Q: The target is a YlxR domain-containing protein from Alphaproteobacteria.

Target sequence: MGAEAAPERDMDAGPADKAAAERTCALTRQPLTPDEGLRFVVAPDGSIVPDVGRRLPGRGVWLSNSCSVVAEAARKGVFQRSLKRPVTVPEDLPDLVENLLVKRVIEALSLANKAGLVTTGFTKVEITVQRGTCAFLLHASDAAEDGVSKLDRKFAAIQASSEAGSAGNSLEKPNTEQLRQLVWDCLSSAELSLAMGRSNVVHAALARGGVATRFSREAERLRRYRAPTSAHATREPGSRARSEQA

Starting minibinder sequence: MKTKKQKELLETIQFLLFAYEDNLTDDEKAELEAFLNADFTDEEFDKREKKQSKKVKKIWKRVKKQ

A model of the two together, with the target as the first chain:
């Protein structure tokens, strides 16, 4: 154990504390930036409250953006140890964090919709994708596989065609990582519908814009929170991408 | 210069607005936002602190019982 000289980078002095851009996770001790981590603070009643927007006052404790890390930190008493005071940790803390992250994604999508950047409906989305004006392709997490596959193939083809024209040489398909940054399935049909103020939203296309970029950042945060850790769970990531469970 | 009590009042308002928003009525949200954003001088704050603290404690007790 060799980090005796390191300051306590698993905490901050408050939401205005920007001097320590680099943090460490209070559980795993791995480095993280504030955009990659989750902040937790103590409410006036002594309870631990997630601060996903980094707006709550008081000292913050930082954890990696992972559901399993949050759950383990709660079980191991990490918050009390880091804060050096007794605290009440909600039993459902991992669910509270997830719900807040989902809410942020819904809010970002709602703003994109109000800005006129969102098209819904399978046929309209298909046309938007074909025109090359779809920056982000969205599927409900509970969407039927055939509709998802059809739109994904069209989107991938358009991305490959656009890339070849820009590069002037490559006919290569967009790699999986590029498409993962452009295709999102983190919200259910109910959640998409809530964001749009409509019923039965299953697919959506987002046009390019600042609020659409905000959506992609929030959606990535939620995706990472839900992702299984490599150390323990062998869940199949990208449940839509390929390998079906038996 | 704000006292410890005044700082606690402002912090409680921030928690209500940013962590418990779904548990507030629209009127409560508007009032708390107005108080938080008013940027009162120390004298203006002092005049309003007792009344606001009573309201905030009442809201907090209700929210935490749910």
């Amino acid at each position: 154990m060799g980090a005796e000289a390191a300051p306590e980078r698993d905490m901050d002095a408050g939401p205005a504390d920007k001097a320590a851009a680099e943090r460490t996770c209070a559980l795993t001790r791995q480095p993280l930036t504030p955009d990659e981590g989750l902040r937790f603070v103590v409410a006036p009643d002594g309870s631990i409250v997630p601060d996903v927007g980094r707006r709550l006052p008081g000292r913050g404790v930082w954890l990696s953006n992972s559901c399993s890390v949050v759950a383990e930190a709660a079980r191991k008493g990490v918050f009390q140890r880091s804060l050096k005071r007794p605290v009440t940790v909600p039993e459902d803390l991992p669910d509270l964090v997830e719900n807040l992250l989902v809410k942020r994604v819904i809010e970002a999508l709602s703003l994109a919709n109000k800005a006129g950047l969102v098209t819904t409906g399978f046929t309209k989305v298909e046309i938007t994708v074909q025109r090359g004006t779809c920056a982000f392709l969205l599927h409900a997490s509970d969407a039927a596989e055939d509709g998802v596959s059809k739109l994904d193939r069209k989107f991938a083809a358009i991305q490959a065609s656009s890339e070849a024209g820009s590069a002037g040489n490559s006919l290569e398909k967009p790699n999986t990582e590029q498409l993962r940054q452009l295709v999102w399935d983190c919200l259910s049909s109910a959640e998409l519908s809530l964001a749009m103020g409509r019923s039965n939203v299953v697919h959506a296309a987002l046009a390019r814009g600042g609020v659409a970029t905000r959506f992609s950042r929030e959606a990535e945060r939620l995706r990472r929170y839900r992702a299984p850790t490599s150390a323990h769970a062998t869940r199949e990531p990208g449940s839509r991408a390929r390998s079906e469970q038996a | 210069m704000k006292t410890k009590k005044q700082k606690e009042l402002l912090e409680t308002i921030q928690f209500l607005l940013f962590a418990y928003e779904d548990n507030l009525t629209d009127d409560e949200k508007a009032e708390l936002e107005a108080f938080l954003n008013a940027d009162f001088t120390d004298e203006e704050f002092d005049k309003r602190e007792k009344k606001q603290s009573k309201k905030v404690k009442k809201i907090w007790k209700r929210v935490k019982k749910q």

A: Every structure here, and the effect of every sequence change, is computed rather than measured.

Q: The first mutant is F18D, in the binder's first helix, where F18 rests against the target's R55 and L56. How does it fare?

A: It scores below the starting sequence, which stays as the parent. The binder no longer settles into a reliable position. Aspartate is probably too short either to cover L56 as the ring does or to make up for that by pairing well with R55.

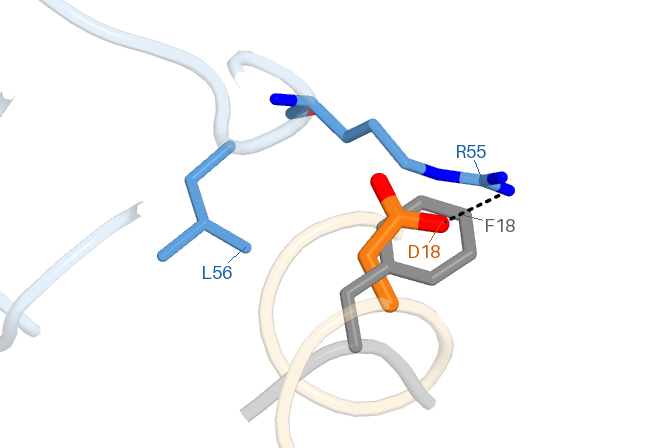
F18D beside target R55 and L56, with the old side chain gray, the new one orange and target residues blue. These views use one predicted model apiece and draw its polar contacts as dashes; the discussion ignores those that don't recur across predictions.

Q: What about E11T with W60F? Binder E11, in the first helix, touches target P57, and W60, in the third, lies against target A43 and D45.

A: Together they are predicted to strengthen binding, and both enter the parent sequence. T11 still meets P57, F60 lies against P44 and D45, and binder A19 gains contact with target L56. Smaller side chains may let the helices sit closer, though neither replacement can be credited alone.

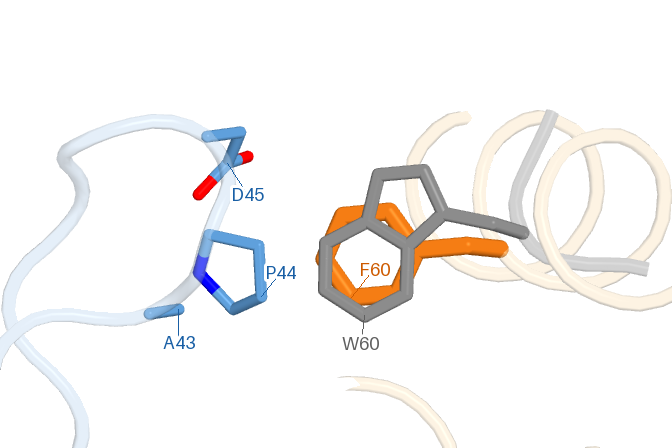
W60F with target A43, P44 and D45.

Q: In the first helix, F15 spreads over target V41, V42, A43, P44, V49, L56 and P57. What does F15I do?

A: It scores far above the parent sequence and is carried forward. I15 keeps to A43, V49 and L56, while binder E8 and T11 gain target P44 and binder Y20 reaches target L96. Binder A19 loses L56, F60 loses P44, and K64 loses a hydrogen bond to target S47. The compact, branched side chain seems to fit this hydrophobic patch better, letting the whole helix reseat.

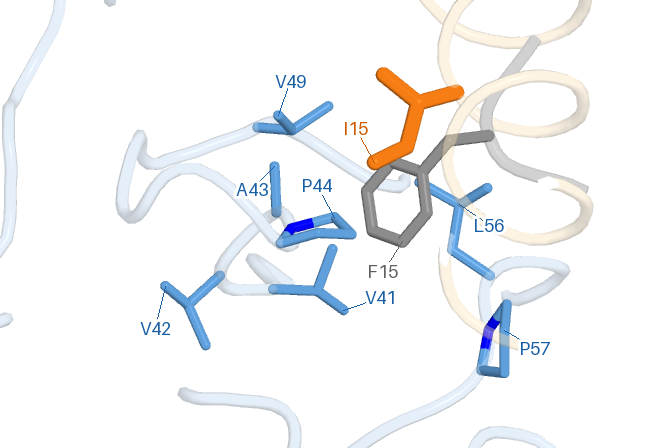
F15I with target V41, V42, A43, P44, V49, L56 and P57.

Q: Binder Q14 now only grazes the target loop at R55, L56 and P57. How does Q14M compare?

A: It scores level with the parent sequence and is not kept. M14 does lie against P57, but this contact at the rim apparently adds little.

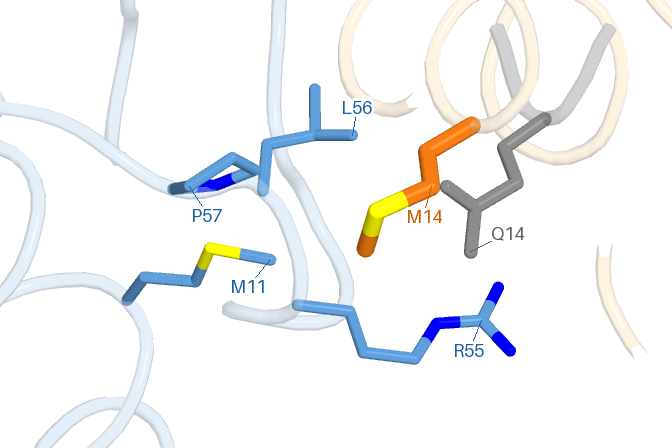
Q14M with target M11, R55, L56 and P57.

Q: K64, in the binder's third helix, forms a salt bridge with target D45. What happens with K64E?

A: The replacement is predicted to weaken binding greatly, so lysine stays. No dependable arrangement of the complex emerges. The likely cause is that an attraction becomes a repulsion, with a carboxylate now facing D45.

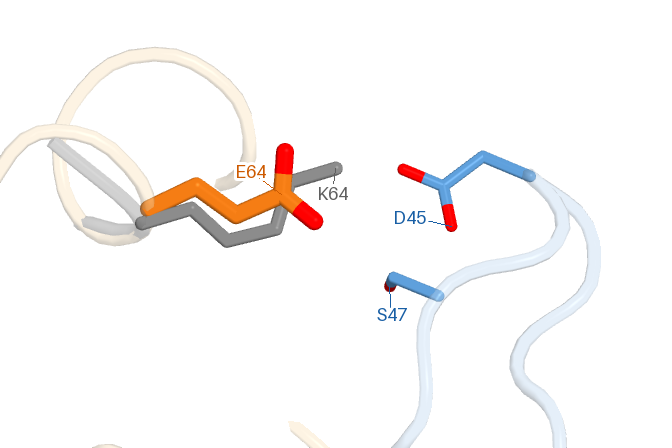
K64E, laid onto the earlier design's pose, with target D45 and S47.

Q: A19, in the first helix, is just within reach of target V49, P50, L96 and L100. What comes of A19I?

A: This mutant scores above the parent sequence and takes its place. I19 makes full contact with those same residues. It probably fills a hydrophobic hollow between the target's strand and helix that alanine leaves mostly empty.

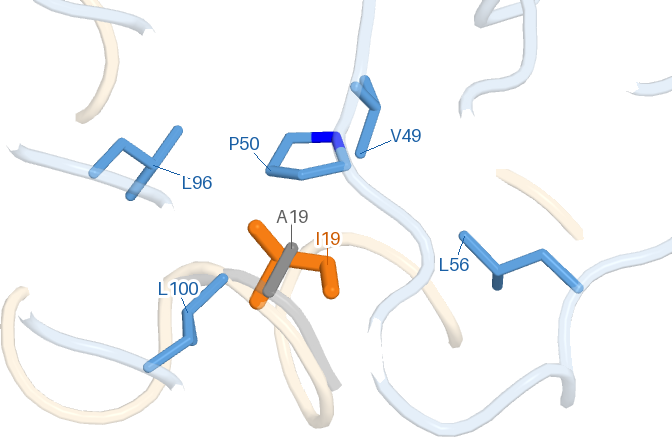
A19I with target V49, P50, L56, L96 and L100.

Q: With I19 in place, binder Q14 still skims target R55, L56 and P57. What does Q14M do in this setting?

A: Predicted binding is essentially unchanged, and glutamine remains. Methionine again meets P57, which reinforces the impression that an added contact need not be a useful one.

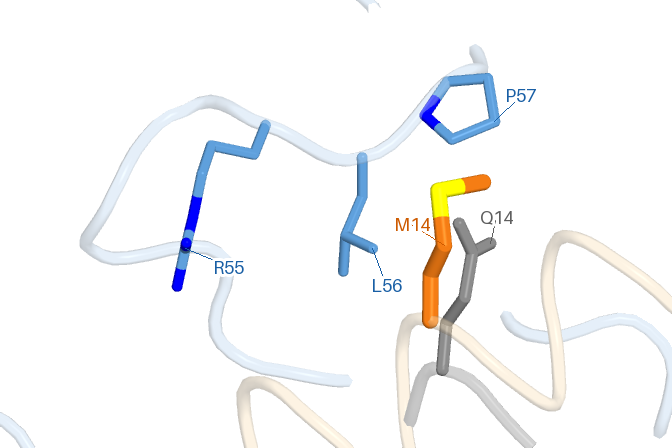
Q14M with target R55, L56 and P57.

Q: And I19M, where the binder's isoleucine nestles among target V49, P50, L96 and L100?

A: It scores far below the parent sequence, so I19 is retained. M19 keeps V49, P50 and L100 but misses L96, and binder Y20 loses L96 as well. Being hydrophobic is evidently not enough here: a long, flexible chain may fill the hollow less snugly than a branched one.

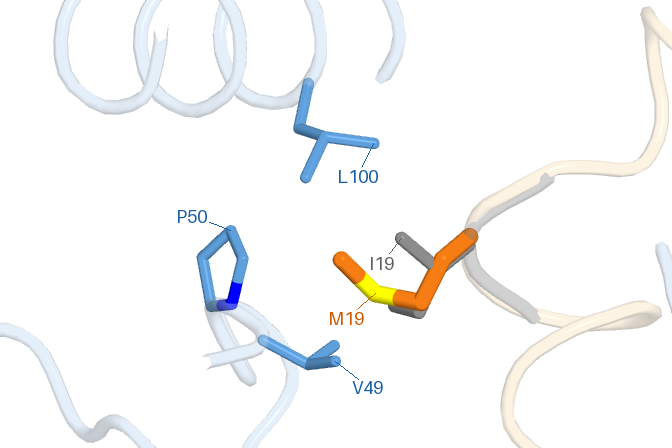
I19M with target V49, P50 and L100, the old binder laid onto the new pose.

Q: The next mutant combines E8D and F60M. Binder E8 touches target P44, and F60 covers target A43 and D45. What is the result?

A: The pair scores about the same as the parent sequence, and neither is adopted. D8 still touches P44, M60 only brushes D45, and binder I19 picks up target L56. Both positions may be fairly tolerant, or a gain may be hiding a loss.

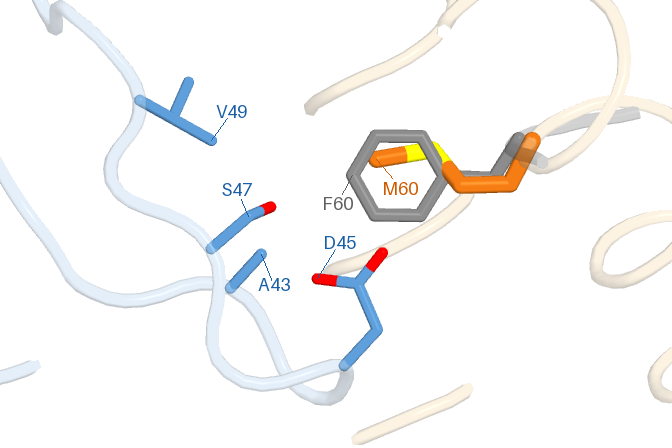
F60M with target A43, D45, S47 and V49.

Q: Binder E21, in the first helix, pairs with target K103 but also sits near the like-charged target E107. How does E21D do?

A: It makes no real difference to predicted binding, so E21 stays. D21 keeps the salt bridge and is no longer close to E107. Either acid seems to serve, which suggests that the nearby negative charge costs little.

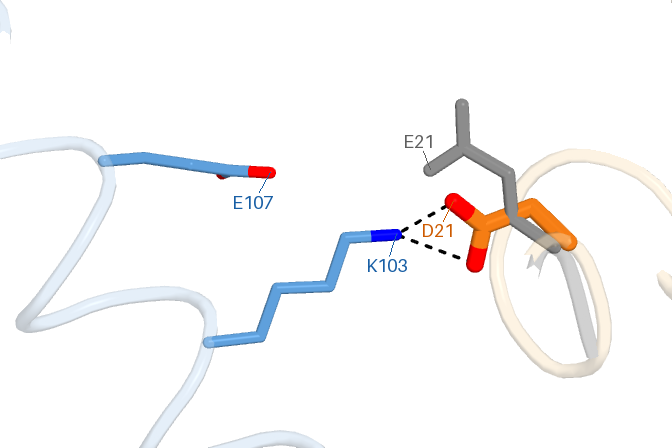
E21D with target K103 and E107.

Q: What about T12E, where the binder's threonine has only a glancing contact with target P44?

A: That is predicted to weaken binding, and it is dropped. E12 lies against P44 and binder K64 regains its hydrogen bond to target S47, but binder F60 loses target A43. The contacts offer no clear explanation, though a larger, charged side chain may be awkward beside this loop, which carries the acidic D45.

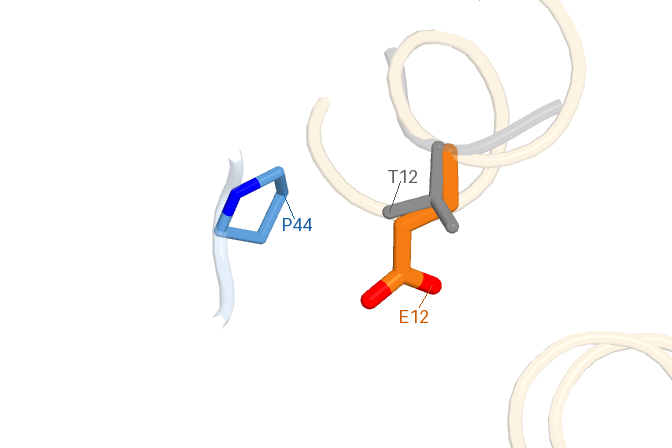
T12E with target P44.

Q: Now take E8P with E21I. Binder E8 rests on target P44, and E21 bridges to target K103, near E107. Where does this mutant land?

A: It scores far below the parent sequence, which is unchanged. P8 has no consistent contact with the target, and I21 hardly reaches K103. Proline may disturb the first helix, and isoleucine cannot form the salt bridge, but their shares of the loss cannot be separated.

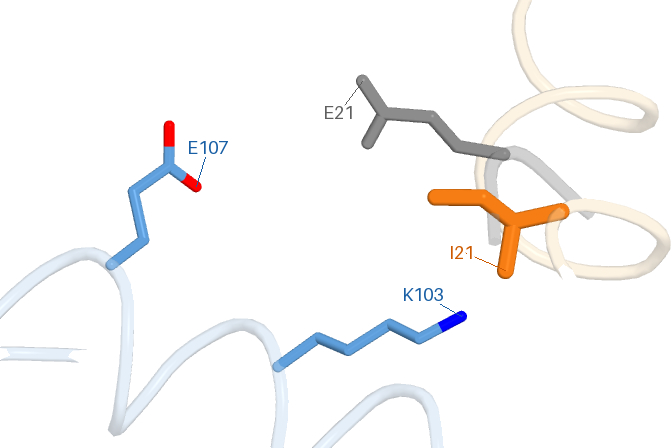
E21I with target K103 and E107.

Q: What do Q14N and Y20R do together? Binder Q14 skirts target R55, L56 and P57, while Y20 leans on target L96.

A: They are predicted to weaken binding substantially, and both are set aside. R20 still touches L96 and adds a salt bridge to target D92, but N14 only grazes L56, and binder F18 loses L56. The new charge pair may be poor compensation for lost hydrophobic contact, though either replacement could be responsible.

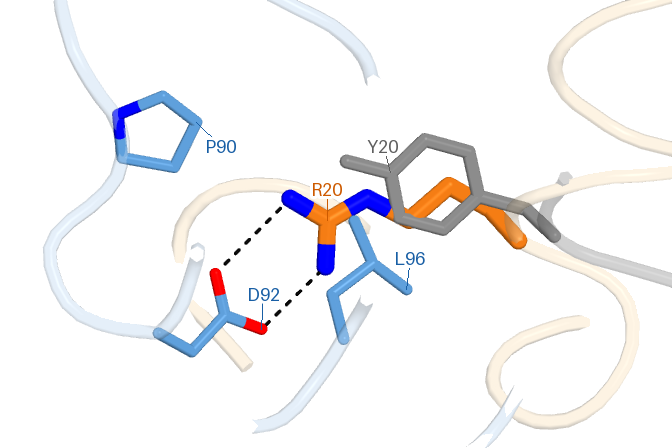
Y20R with target P90, D92 and L96.

Q: Another mutant carries E8Q and I15E. Binder E8 meets target P44, and I15 sits on target A43, V49 and L56. How does it compare?

A: It scores far below the parent sequence and is discarded. The prediction gives no trustworthy placement for the binder. Burying a charge in the hydrophobic patch makes I15E the likelier cause, although it is not tested apart from E8Q.

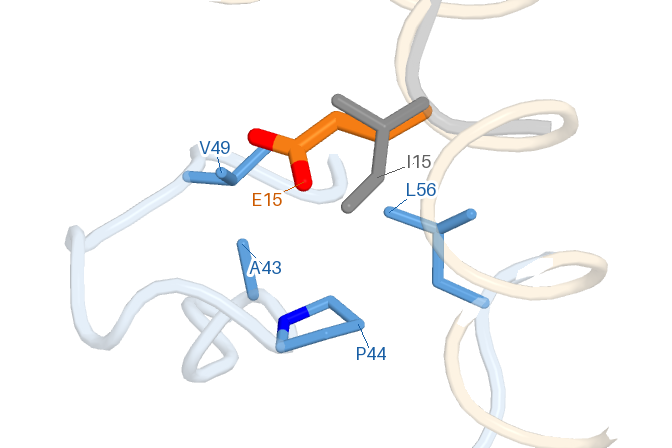
I15E, laid onto the earlier design's pose, with target A43, P44, V49 and L56.

Q: What about I15F with K64N? These replace the binder's isoleucine on target A43, V49 and L56, and its lysine paired with target D45.

A: Predicted binding weakens sharply, so neither is kept. The binder's position is again uncertain. Asparagine cannot make the salt bridge, and the ring may be too bulky, but this mutant cannot tell those effects apart.

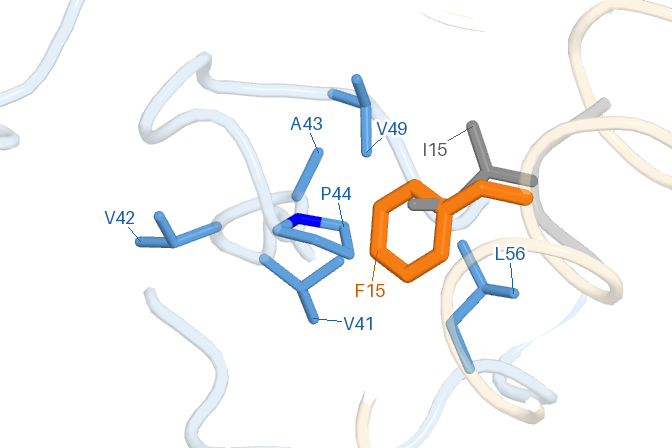
I15F with target V41, V42, A43, P44, V49 and L56.

Q: And I15F alone, at that same contact with target A43, V49 and L56?

A: It too scores far below the parent sequence, and I15 stays. There is no convincing bound arrangement, so this replacement suffices for a large loss without K64N. Earlier designs do dock with F15, but they have alanine at 19. Perhaps the ring and I19, a helical turn apart, cannot both fit against the target.

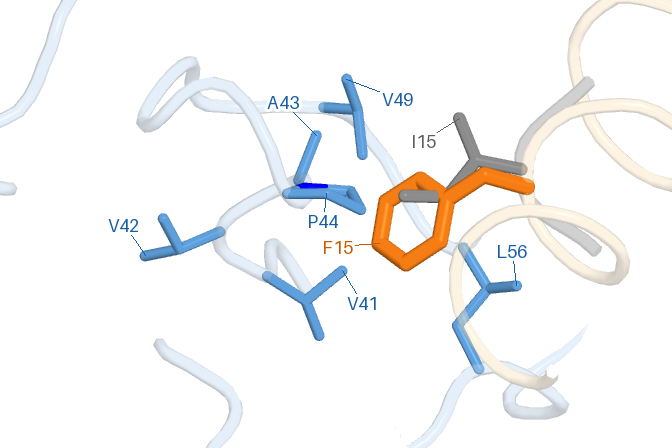
I15F on its own, with target V41, V42, A43, P44, V49 and L56.

Q: Binder F18 still lies against target R55 and L56. What is the effect of F18E?

A: It scores on a par with the parent sequence and is not adopted. E18 forms a salt bridge with R55, though it comes near the like-charged target D51. Binder Q14 now touches L56 and hydrogen-bonds to the backbone of R55. These gains plausibly offset the missing ring. Glutamate reaches farther than aspartate, but F18D is made in a different parent, so length may not be the whole difference.

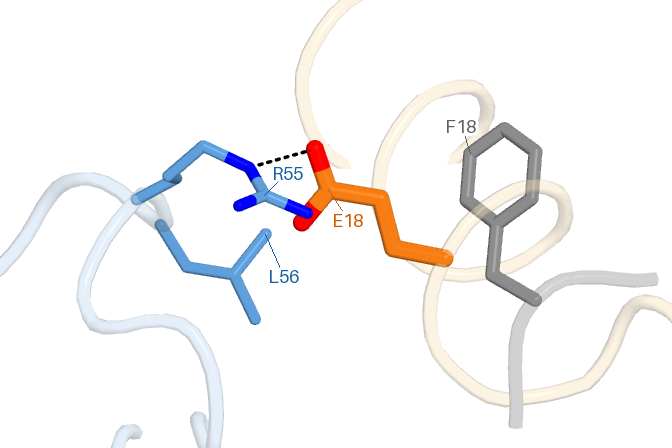
F18E with target R55 and L56.

Q: Which design is best overall?

A: The one carrying E11T, F15I, A19I and W60F. It scores far above the starting sequence, and its interface is predicted with confidence.

Final sequence: MKTKKQKELLTTIQILLFIYEDNLTDDEKAELEAFLNADFTDEEFDKREKKQSKKVKKIFKRVKKQ

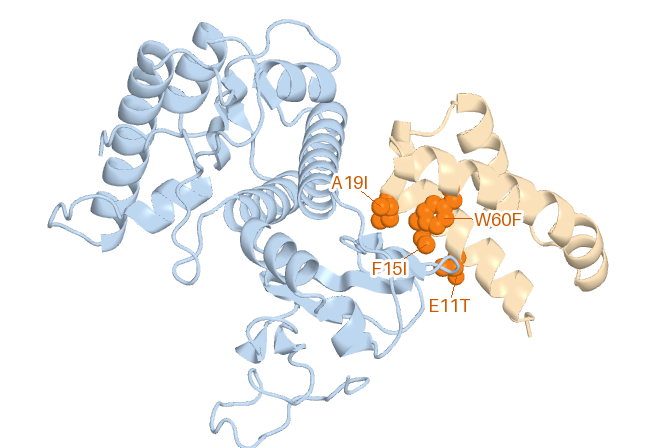
The whole final complex, with the target pale blue, the binder pale orange and side chains that differ from the start as orange spheres.

Q: What does this target want from a binder?

A: The predictions favor a helix with compact, branched hydrophobic side chains at its center: isoleucine at 15 against target A43, V49 and L56, and isoleucine at 19 against target V49, P50, L96 and L100. Shape matters, since phenylalanine at 15 and methionine at 19 score far lower, and alanine at 19 seems too small.

Around that core, they favor complementary charges: lysine at 64 for target D45, and an acid at 21 for target K103, which binder D22 also pairs with. Binder Y20 rests on target L96, while position 18, beside target R55, accepts phenylalanine or glutamate. T11 and F60, against the target's loops and strand, are supported only as a pair, and methionine at 14 adds nothing.

The predictions argue against an acid at 64, glutamate at 12 and, in the starting sequence, aspartate at 18. On the less certain evidence of paired replacements, they also disfavor a charge at 15, proline at 8, loss of the acid at 21, and asparagine at 14 with arginine at 20.